User: The target is a plant O-methyltransferase dimerisation domain-containing protein from lamiids, and the binder is an antibody Fv.

Target: MGPSANIQLPTQAEEERNCTYAMQLMSSSVLPVVLHSTIQLDVFEILAKDKATKLSALEIVSHMPNCKNPDAATMLDRMLYVLASYSLLDCSVVKEENGVMKRVYVLGTM

Starting design: VH: EVQLVESGGGLVQPGRSLKLSCLASGSTSGIQAMKWIRQAPGKGLEWVASIGPLGGGIYYADTVKGRFTISRDNARNTLYLQMTSLRSEDTALYYCAAGVLLEDGFIRTFWGPGTVVTVSS VL: EIVLTQSPTTMAASPGEKVTLNCLASSSVEGITWYQQKSGASPKLWIYGSSDLASGVPNRFSGSGSGTSYSLAISSMEAEDVATYYCLHTDDYYLSTFGAGTKLELK

Folding the sequences together gives this model.
Amino acid sequence: MGPSANIQLPTQAEEERNCTYAMQLMSSSVLPVVLHSTIQLDVFEILAKDKATKLSALEIVSHMPNCKNPDAATMLDRMLYVLASYSLLDCSVVKEENGVMKRVYVLGTM
Amino acid sequence: EVQLVESGGGLVQPGRSLKLSCLASGSTSGIQAMKWIRQAPGKGLEWVASIGPLGGGIYYADTVKGRFTISRDNARNTLYLQMTSLRSEDTALYYCAAGVLLEDGFIRTFWGPGTVVTVSS
Amino acid sequence: EIVLTQSPTTMAASPGEKVTLNCLASSSVEGITWYQQKSGASPKLWIYGSSDLASGVPNRFSGSGSGTSYSLAISSMEAEDVATYYCLHTDDYYLSTFGAGTKLELK
């Protein structure tokens, strides 16, 4: 049974706050969290420095002077890939001389 | 195709400083990471320093940490190596190398002819 | 931190002989690159991705290996193959390591 079983009679303002909180809980999707985190980390600012240059997650992390986590590039790459799946970034795959494939990103709207 | 040309080498005394430059020309839009690699007379290749596409991701060989500074000016398509506290073991041919992202999605490394640095009393 | 050990240091081969050059990594790597350097010239990319020939490399060359052990082979030595061959490892962090090189000479 949902909140509709509650016999309390809230004010209109309380109802709006309760609805907003419920919508936030129901729409706790990966995208809003990823978008908030990437904005806090200045990812879009880093990519905007040269919109023609494609960067890997590791290259983006290298512009974050306080980032010491050895897994940061892997974690960021997952977030960047989510953003790319929503067309906020363009993602492509490049092959390095050692044979490793890596994802590189650029801002999606020019 | 990308062409790289190093300059700034010369004869210097130990303890002195020297700044190397590497000018990239031709099809430079695909340039990614850039590196300095050196080769002492009659010896093998030794990586010196690397720098990422937008100036992040800077790394040095242990033999040069604290003495050498790599930098790049993408507006001028130029890579730099500021060398200080030079030692005789820094005597080498210094190559500039650039990783270039090609249309087929592969990154290929291009090299310059090198510039000679001689550190001698 | 990766150390690449190339062997032999020097090798001589007669025309037509099979040549194998070895590169041993101190710990497992995802792949290596081979460079050819002729006397007085800049190094040239020869083999990338451990096994893929660079443009213009004759089909008599091959590369193989995985983990810690890699090799470059020439099925039939020719005079133009006289050079020093270096293996190289570069990771995503742009840290690079060269082996000491194998000098290949003509008998």

How does this design sit on the target?

Advisor: All structures and binding effects here are computed estimates, which only experiments could confirm. H: and L: mark the binder's heavy and light chains, and unprefixed residues are the target's. Numbering runs sequentially along each chain.

CDR-H3 lies along a target strand, where H:G105 and H:I107 form backbone hydrogen bonds with K95, and H:L101 and H:I107 cover V94. In the adjoining loop, E97 hydrogen-bonds with H:T109, L:T33, L:Y35 and L:G49. CDR-H2 and CDR-L3 meet a second patch, running from T53 to the helix bearing L58, E59 and S62. Each trial is compared with the best design so far, the parent sequence.

User: What would you expect from H:L54F with L:Y48E?

Advisor: Expect much weaker binding. In the parent sequence, H:L54 rests against T53 and L55, and L:Y48 against E97. The variant has no reliable pose, so its contacts are unknown, though a glutamate near E97 could be repelled.

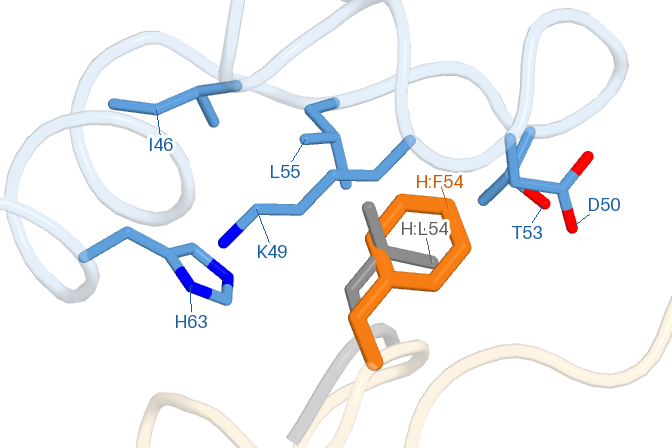
H:L54F near target K49, T53, L55 and H63, with the old side chain gray, the new one orange and target residues blue. Each close-up shows one of several predicted models, with close polar atoms joined by dashes; a bond that most other predictions lack is treated as absent in the text.

User: Is the effect of H:L54F with L:Y93W on affinity positive, negative or null?

Advisor: Strongly negative, by prediction. L:Y93 normally lies against L58, and again the variant cannot be placed reliably. Both mutations add bulk, so crowding is plausible, but neither is tested alone.

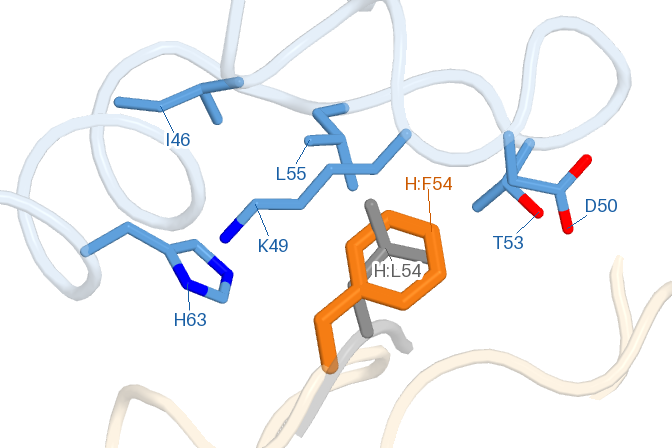
H:L54F beside target K49, T53, L55 and H63.

User: How would H:I107D with L:Y93M change engagement with the target?

Advisor: They weaken the modelled engagement. Methionine still contacts L58. Aspartate keeps the backbone bond to K95, but gives up the V94 packing and puts a negative charge near E96, a likely source of repulsion.

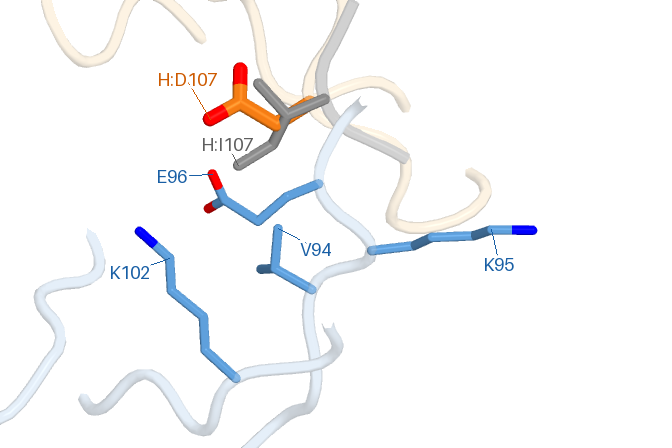
H:I107D with target V94, K95, E96 and K102.

User: Is H:G56A with L:T33S an improvement over the parent sequence?

Advisor: Yes, a predicted improvement, and both mutations carry forward. Where glycine only grazes S62 and H63, alanine's methyl group settles against them, and H:L54 also reaches H63. Serine loses threonine's hydrogen bond to the E97 backbone. A closer fit on the helix may outweigh that loss, though either mutation could be responsible.

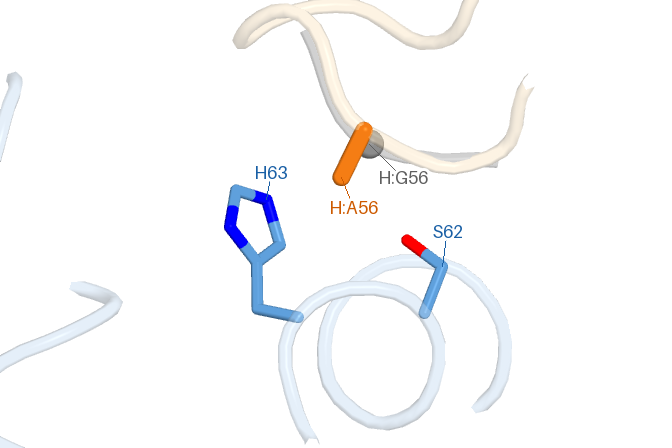
H:G56A beside target S62 and H63.

User: What should I expect from H:A56S, H:F106Y, L:S33T and L:D92Y together?

Advisor: Expect far weaker binding. H:S56 adds a hydrogen bond to H63, L:T33 regains its bond to E97, and L:Y92 lies against L58, which aspartate only brushes. However, H:Y106 keeps K95 while losing phenylalanine's contact with E97, and H:I107 leaves V94. The new bonds apparently cannot make up for looser CDR-H3 packing.

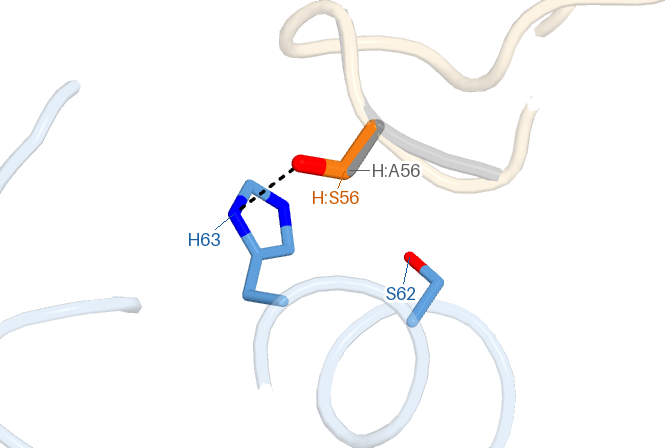
H:A56S beside target S62 and H63.

User: Is the effect of H:I107R with L:D92E positive, negative or null?

Advisor: About null in the prediction, so neither is kept. Arginine preserves the V94 and K95 contacts, leans on E96 and forms salt bridges with E59 and E96, while L:E92 makes fuller contact with L58. The cost of taking charged groups out of water may cancel these gains.

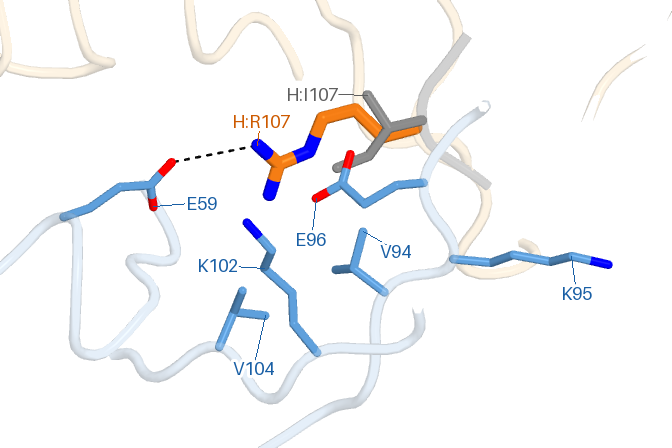
H:I107R among target E59, V94, K95, E96 and K102.

User: How would H:I107R and L:D92E change engagement if L:V29L and L:L95R joined them?

Advisor: They strengthen predicted engagement, and all four enter the parent sequence. H:R107 again bridges to E59 and E96, now close to the like charge of K102, and L:E92 meets L58. H:G57 loses its backbone bond to S62. Comparison with the previous trial points to the added pair, although neither position steadily touches the target before or after. They may help indirectly by shaping the loops.

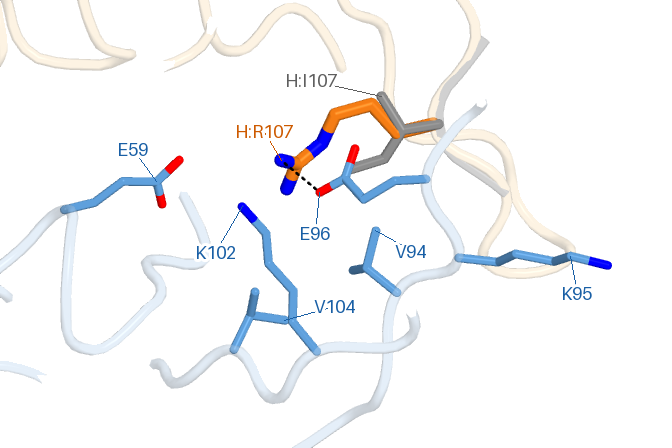
H:I107R with target E59, V94, K95, E96 and K102.

User: Is a variant with H:F106D, L:E30D, L:S33T and L:E92Y an improvement?

Advisor: No, it is predicted to be a large step backward. L:D30 keeps N98 and V100, L:Y92 keeps L58, and L:T33 trades packing on E97 for a bond to its backbone. H:D106 loses contact with E97, H:R107 its bridge to E59, and L:T90 its bond to N98. Replacing an aromatic ring with an acid near E97 is one plausible cause.

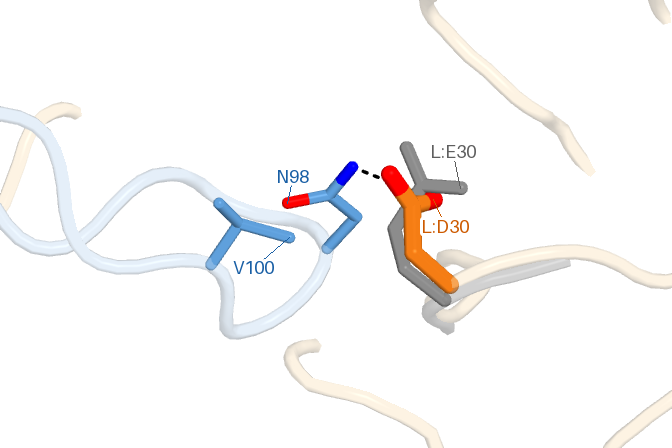
L:E30D beside target N98 and V100.

User: What would you expect from L:Y93H with L:S96D?

Advisor: Expect roughly unchanged binding, so the parent sequence stays. Histidine's ring takes over tyrosine's contact with L58, and L:D96, like the serine, has no steady target contact. A new hydrogen bond from H:Q32 to the K54 backbone brings no evident net benefit.

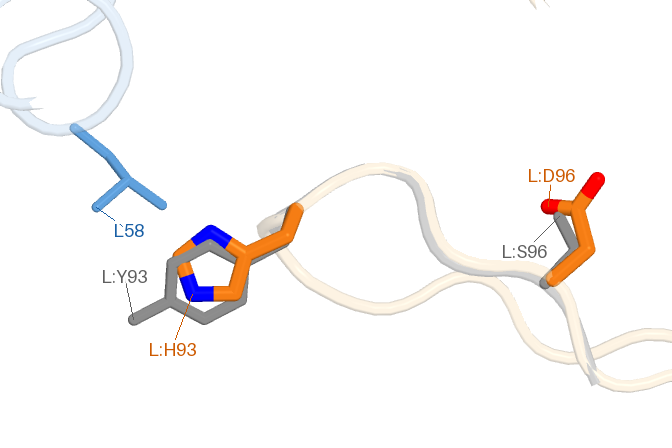
L:Y93H and L:S96D, shown with target L58.

User: Do H:R108S and L:G49I have a positive, negative or null effect on affinity?

Advisor: Negative, as computed. H:S108 only skims E97, as the arginine does. L:I49 keeps the backbone bond to E97 and adds packing against K95 and G99, while L:G31 gains a backbone bond with N98. But the salt bridge from L:D52 to K95 disappears, perhaps displaced by the branched side chain.

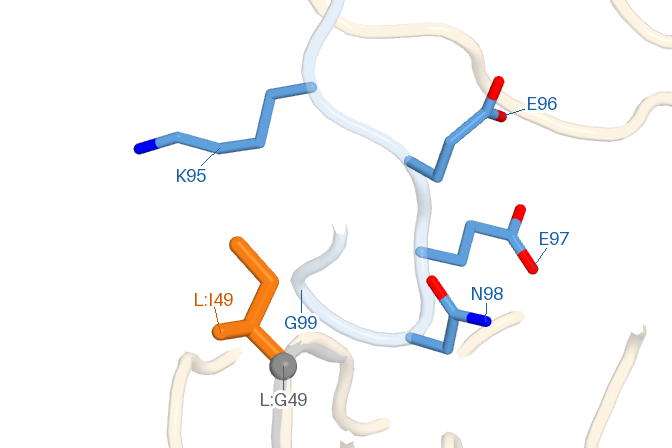
L:G49I beside the target segment from K95 to G99.

User: How would H:A33P with L:E92D change engagement?

Advisor: They strengthen it in the prediction, and both carry forward. The restored L:D92 only brushes L58 and K102. Neither H:A33 nor H:P33 steadily contacts the target, but nearby H:I31 now lies against D50 and bonds through its backbone to T53, which H:P53 also reaches. Meanwhile H:L54 leaves T53 and L55, and H:R107 loses its E59 bridge. Proline may hold CDR-H1 in a useful shape, though its effect is not isolated.

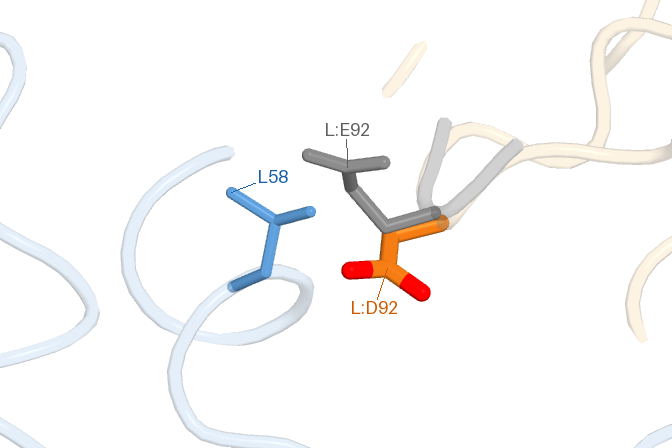
L:E92D near target L58.

User: Do H:G30D, H:L101T, H:F106Y and L:Y93E improve on this parent sequence?

Advisor: No, they are a predicted step backward. H:D30 gains a fuller contact with T53, H:T101 keeps V94, and L:E93 keeps L58. Both H:Y106 and L:S33 come away from E97, and H:L54 shifts from H63 to L55. Polar side chains may also be poorer partners for hydrophobic V94 and L58.

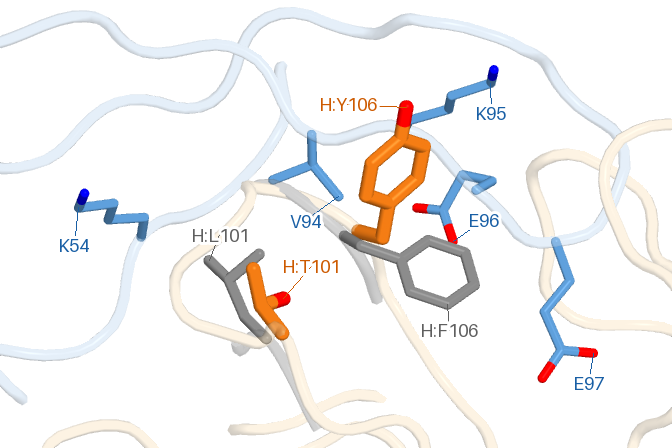
H:F106Y and H:L101T with target K54, V94, K95 and E97.

User: What should I expect from H:A56S, H:F106Y, H:R107T and L:D92Y?

Advisor: Expect much weaker binding. H:S56 adds hydrogen bonds to S62 and H63, and L:Y92 settles against L58. Yet threonine drops arginine's packing and salt bridge with E96, H:Y106 loses E97, and H:I31 releases D50 and T53. These losses seem to outweigh the additions at the helix.

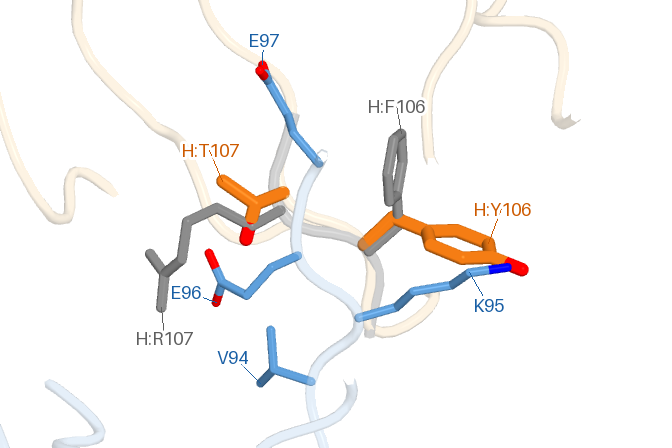
H:R107T and H:F106Y along target V94 to E97.

User: Is the effect of H:R107S with L:Y93W positive, negative or null?

Advisor: The predicted effect is negative. Tryptophan still covers L58, and serine keeps the K95 backbone bond but loses the contacts with E96. H:I31 comes off D50 and T53, and H:P53 off T53, as H:L54 returns to T53 and L55. The missing salt bridge and this rearrangement could both contribute.

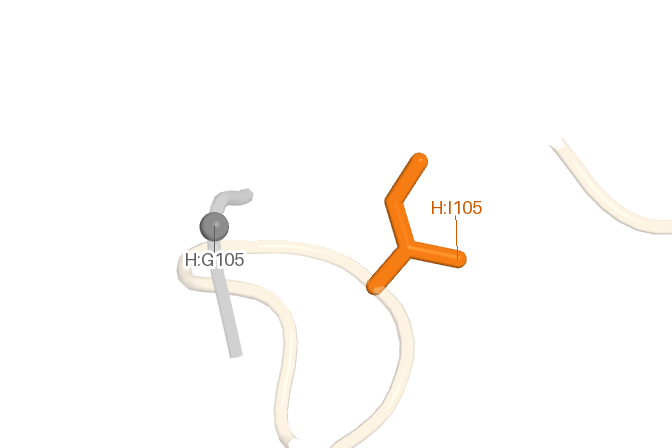
H:G105I, the mutation considered next, with the old binder laid onto the new pose.

User: How would H:G105I with L:Y93V change engagement?

Advisor: They greatly weaken the modelled engagement. This trial precedes the H:R107S trial in the run and shares its parent sequence. Valine retains L58, but H:I105 loses glycine's backbone bond to K95 and has no steady target contact. H:L101 also leaves V94 and H:F106 leaves E97, despite new light-chain contacts with E97 and N98. Glycine probably permits a loop shape that isoleucine resists.

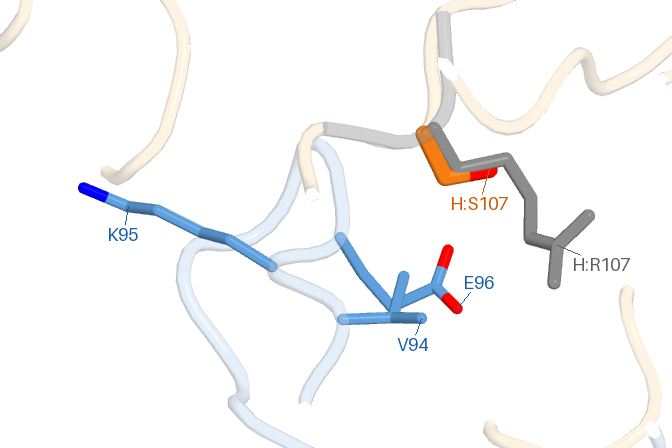
H:R107S, discussed above, with target V94, K95 and E96.

User: Is H:F106L with H:R107T an improvement?

Advisor: No, the prediction is a step backward. Both positions keep their contacts with K95, but leucine loses E97 and threonine loses E96. H:I31 again leaves D50 and T53. The smaller side chains seem unable to reach across this acidic stretch.

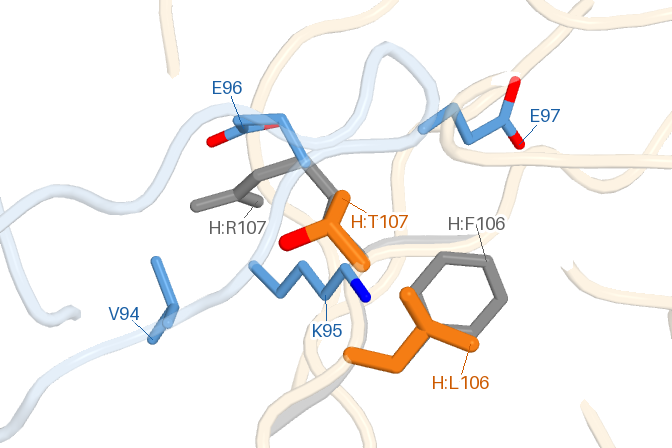
H:R107T and H:F106L along target V94 to E97.

User: What would you expect from L:Y48M with L:Y94Q?

Advisor: Expect about the same binding, so neither is kept. Methionine holds E97 but not K95, glutamine gives up tyrosine's hydrogen bonds to E59 and K102, and H:F106 loses E97. The contacts do not explain why these losses cost so little.

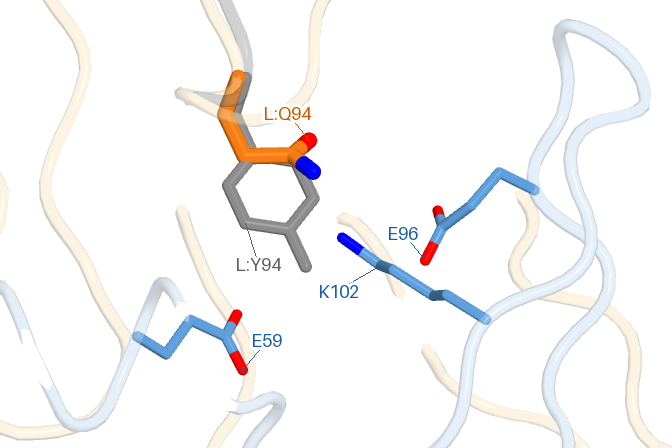
L:Y94Q near target E59, E96 and K102.

User: Is the effect of H:G57L with H:R107Y positive, negative or null?

Advisor: Strongly negative, as computed. Leucine lies against E59 and S62, where glycine only grazes S62. Tyrosine covers V94 and E96, but loses both the E96 salt bridge and the K95 backbone bond, and H:I31 leaves D50 and T53. Added bulk may push CDR-H3 out of line with the strand.

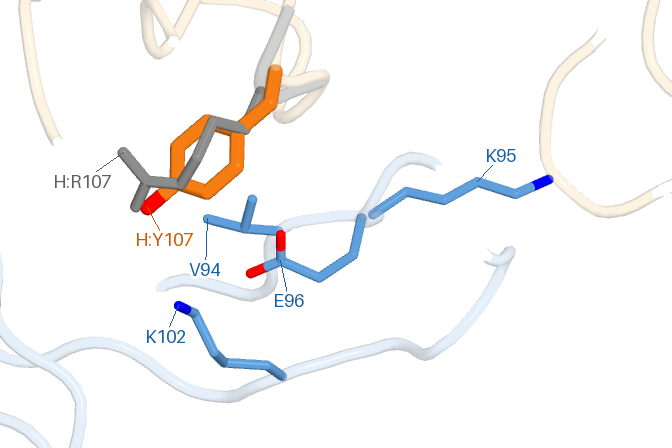
H:R107Y among target V94, K95, E96 and K102.

User: Which design comes out best overall?

Advisor: The one carrying H:A33P, H:G56A, H:I107R, L:V29L, L:T33S and L:L95R. It is predicted to bind far better than the starting design, with a confidently modelled interface.

Its sequence is: VH: EVQLVESGGGLVQPGRSLKLSCLASGSTSGIQPMKWIRQAPGKGLEWVASIGPLGAGIYYADTVKGRFTISRDNARNTLYLQMTSLRSEDTALYYCAAGVLLEDGFRRTFWGPGTVVTVSS VL: EIVLTQSPTTMAASPGEKVTLNCLASSSLEGISWYQQKSGASPKLWIYGSSDLASGVPNRFSGSGSGTSYSLAISSMEAEDVATYYCLHTDDYYRSTFGAGTKLELK

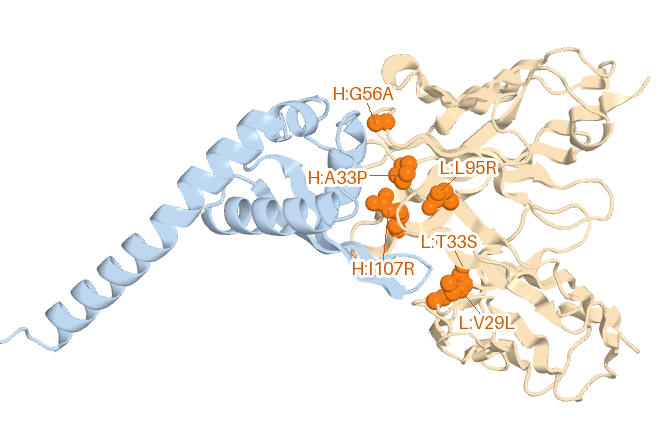
The whole final complex, with the target pale blue, the binder pale orange and side chains that differ from the start as orange spheres.

User: What does this target want from a binder?

Advisor: The predictions favor a close fit along V94 to N98. That means flexible H:G105 and the backbone of H:R107 pairing with K95, hydrophobic H:L101 on V94, and H:F106 spanning K95 and E97. The long, positive H:R107 complements E96, although it gives no clear gain when paired only with L:D92E. H:T109, L:Y35 and small L:G49 hydrogen-bond with E97, L:E30 and L:T90 hold N98, and acidic L:D52 meets K95.

On the second patch, they favor a small side chain, H:A56, against S62 and H63, and H:P33 alongside H:I31 at D50 and T53. L:L29 and L:R95 appear to help as a pair without steady contact, while L:Y48, L:Y93 and L:Y94 tolerate some substitutions.

They disfavor designs that add bulk at H:L54, H:G57, H:G105 or L:G49, replace H:F106, put tyrosine at L:D92, or swap H:R107 for an acidic, short polar or aromatic residue. These mutations all come in combinations, so their individual costs remain inferences. Extra contacts elsewhere generally do not pay when the hold on K95 and its neighbours loosens.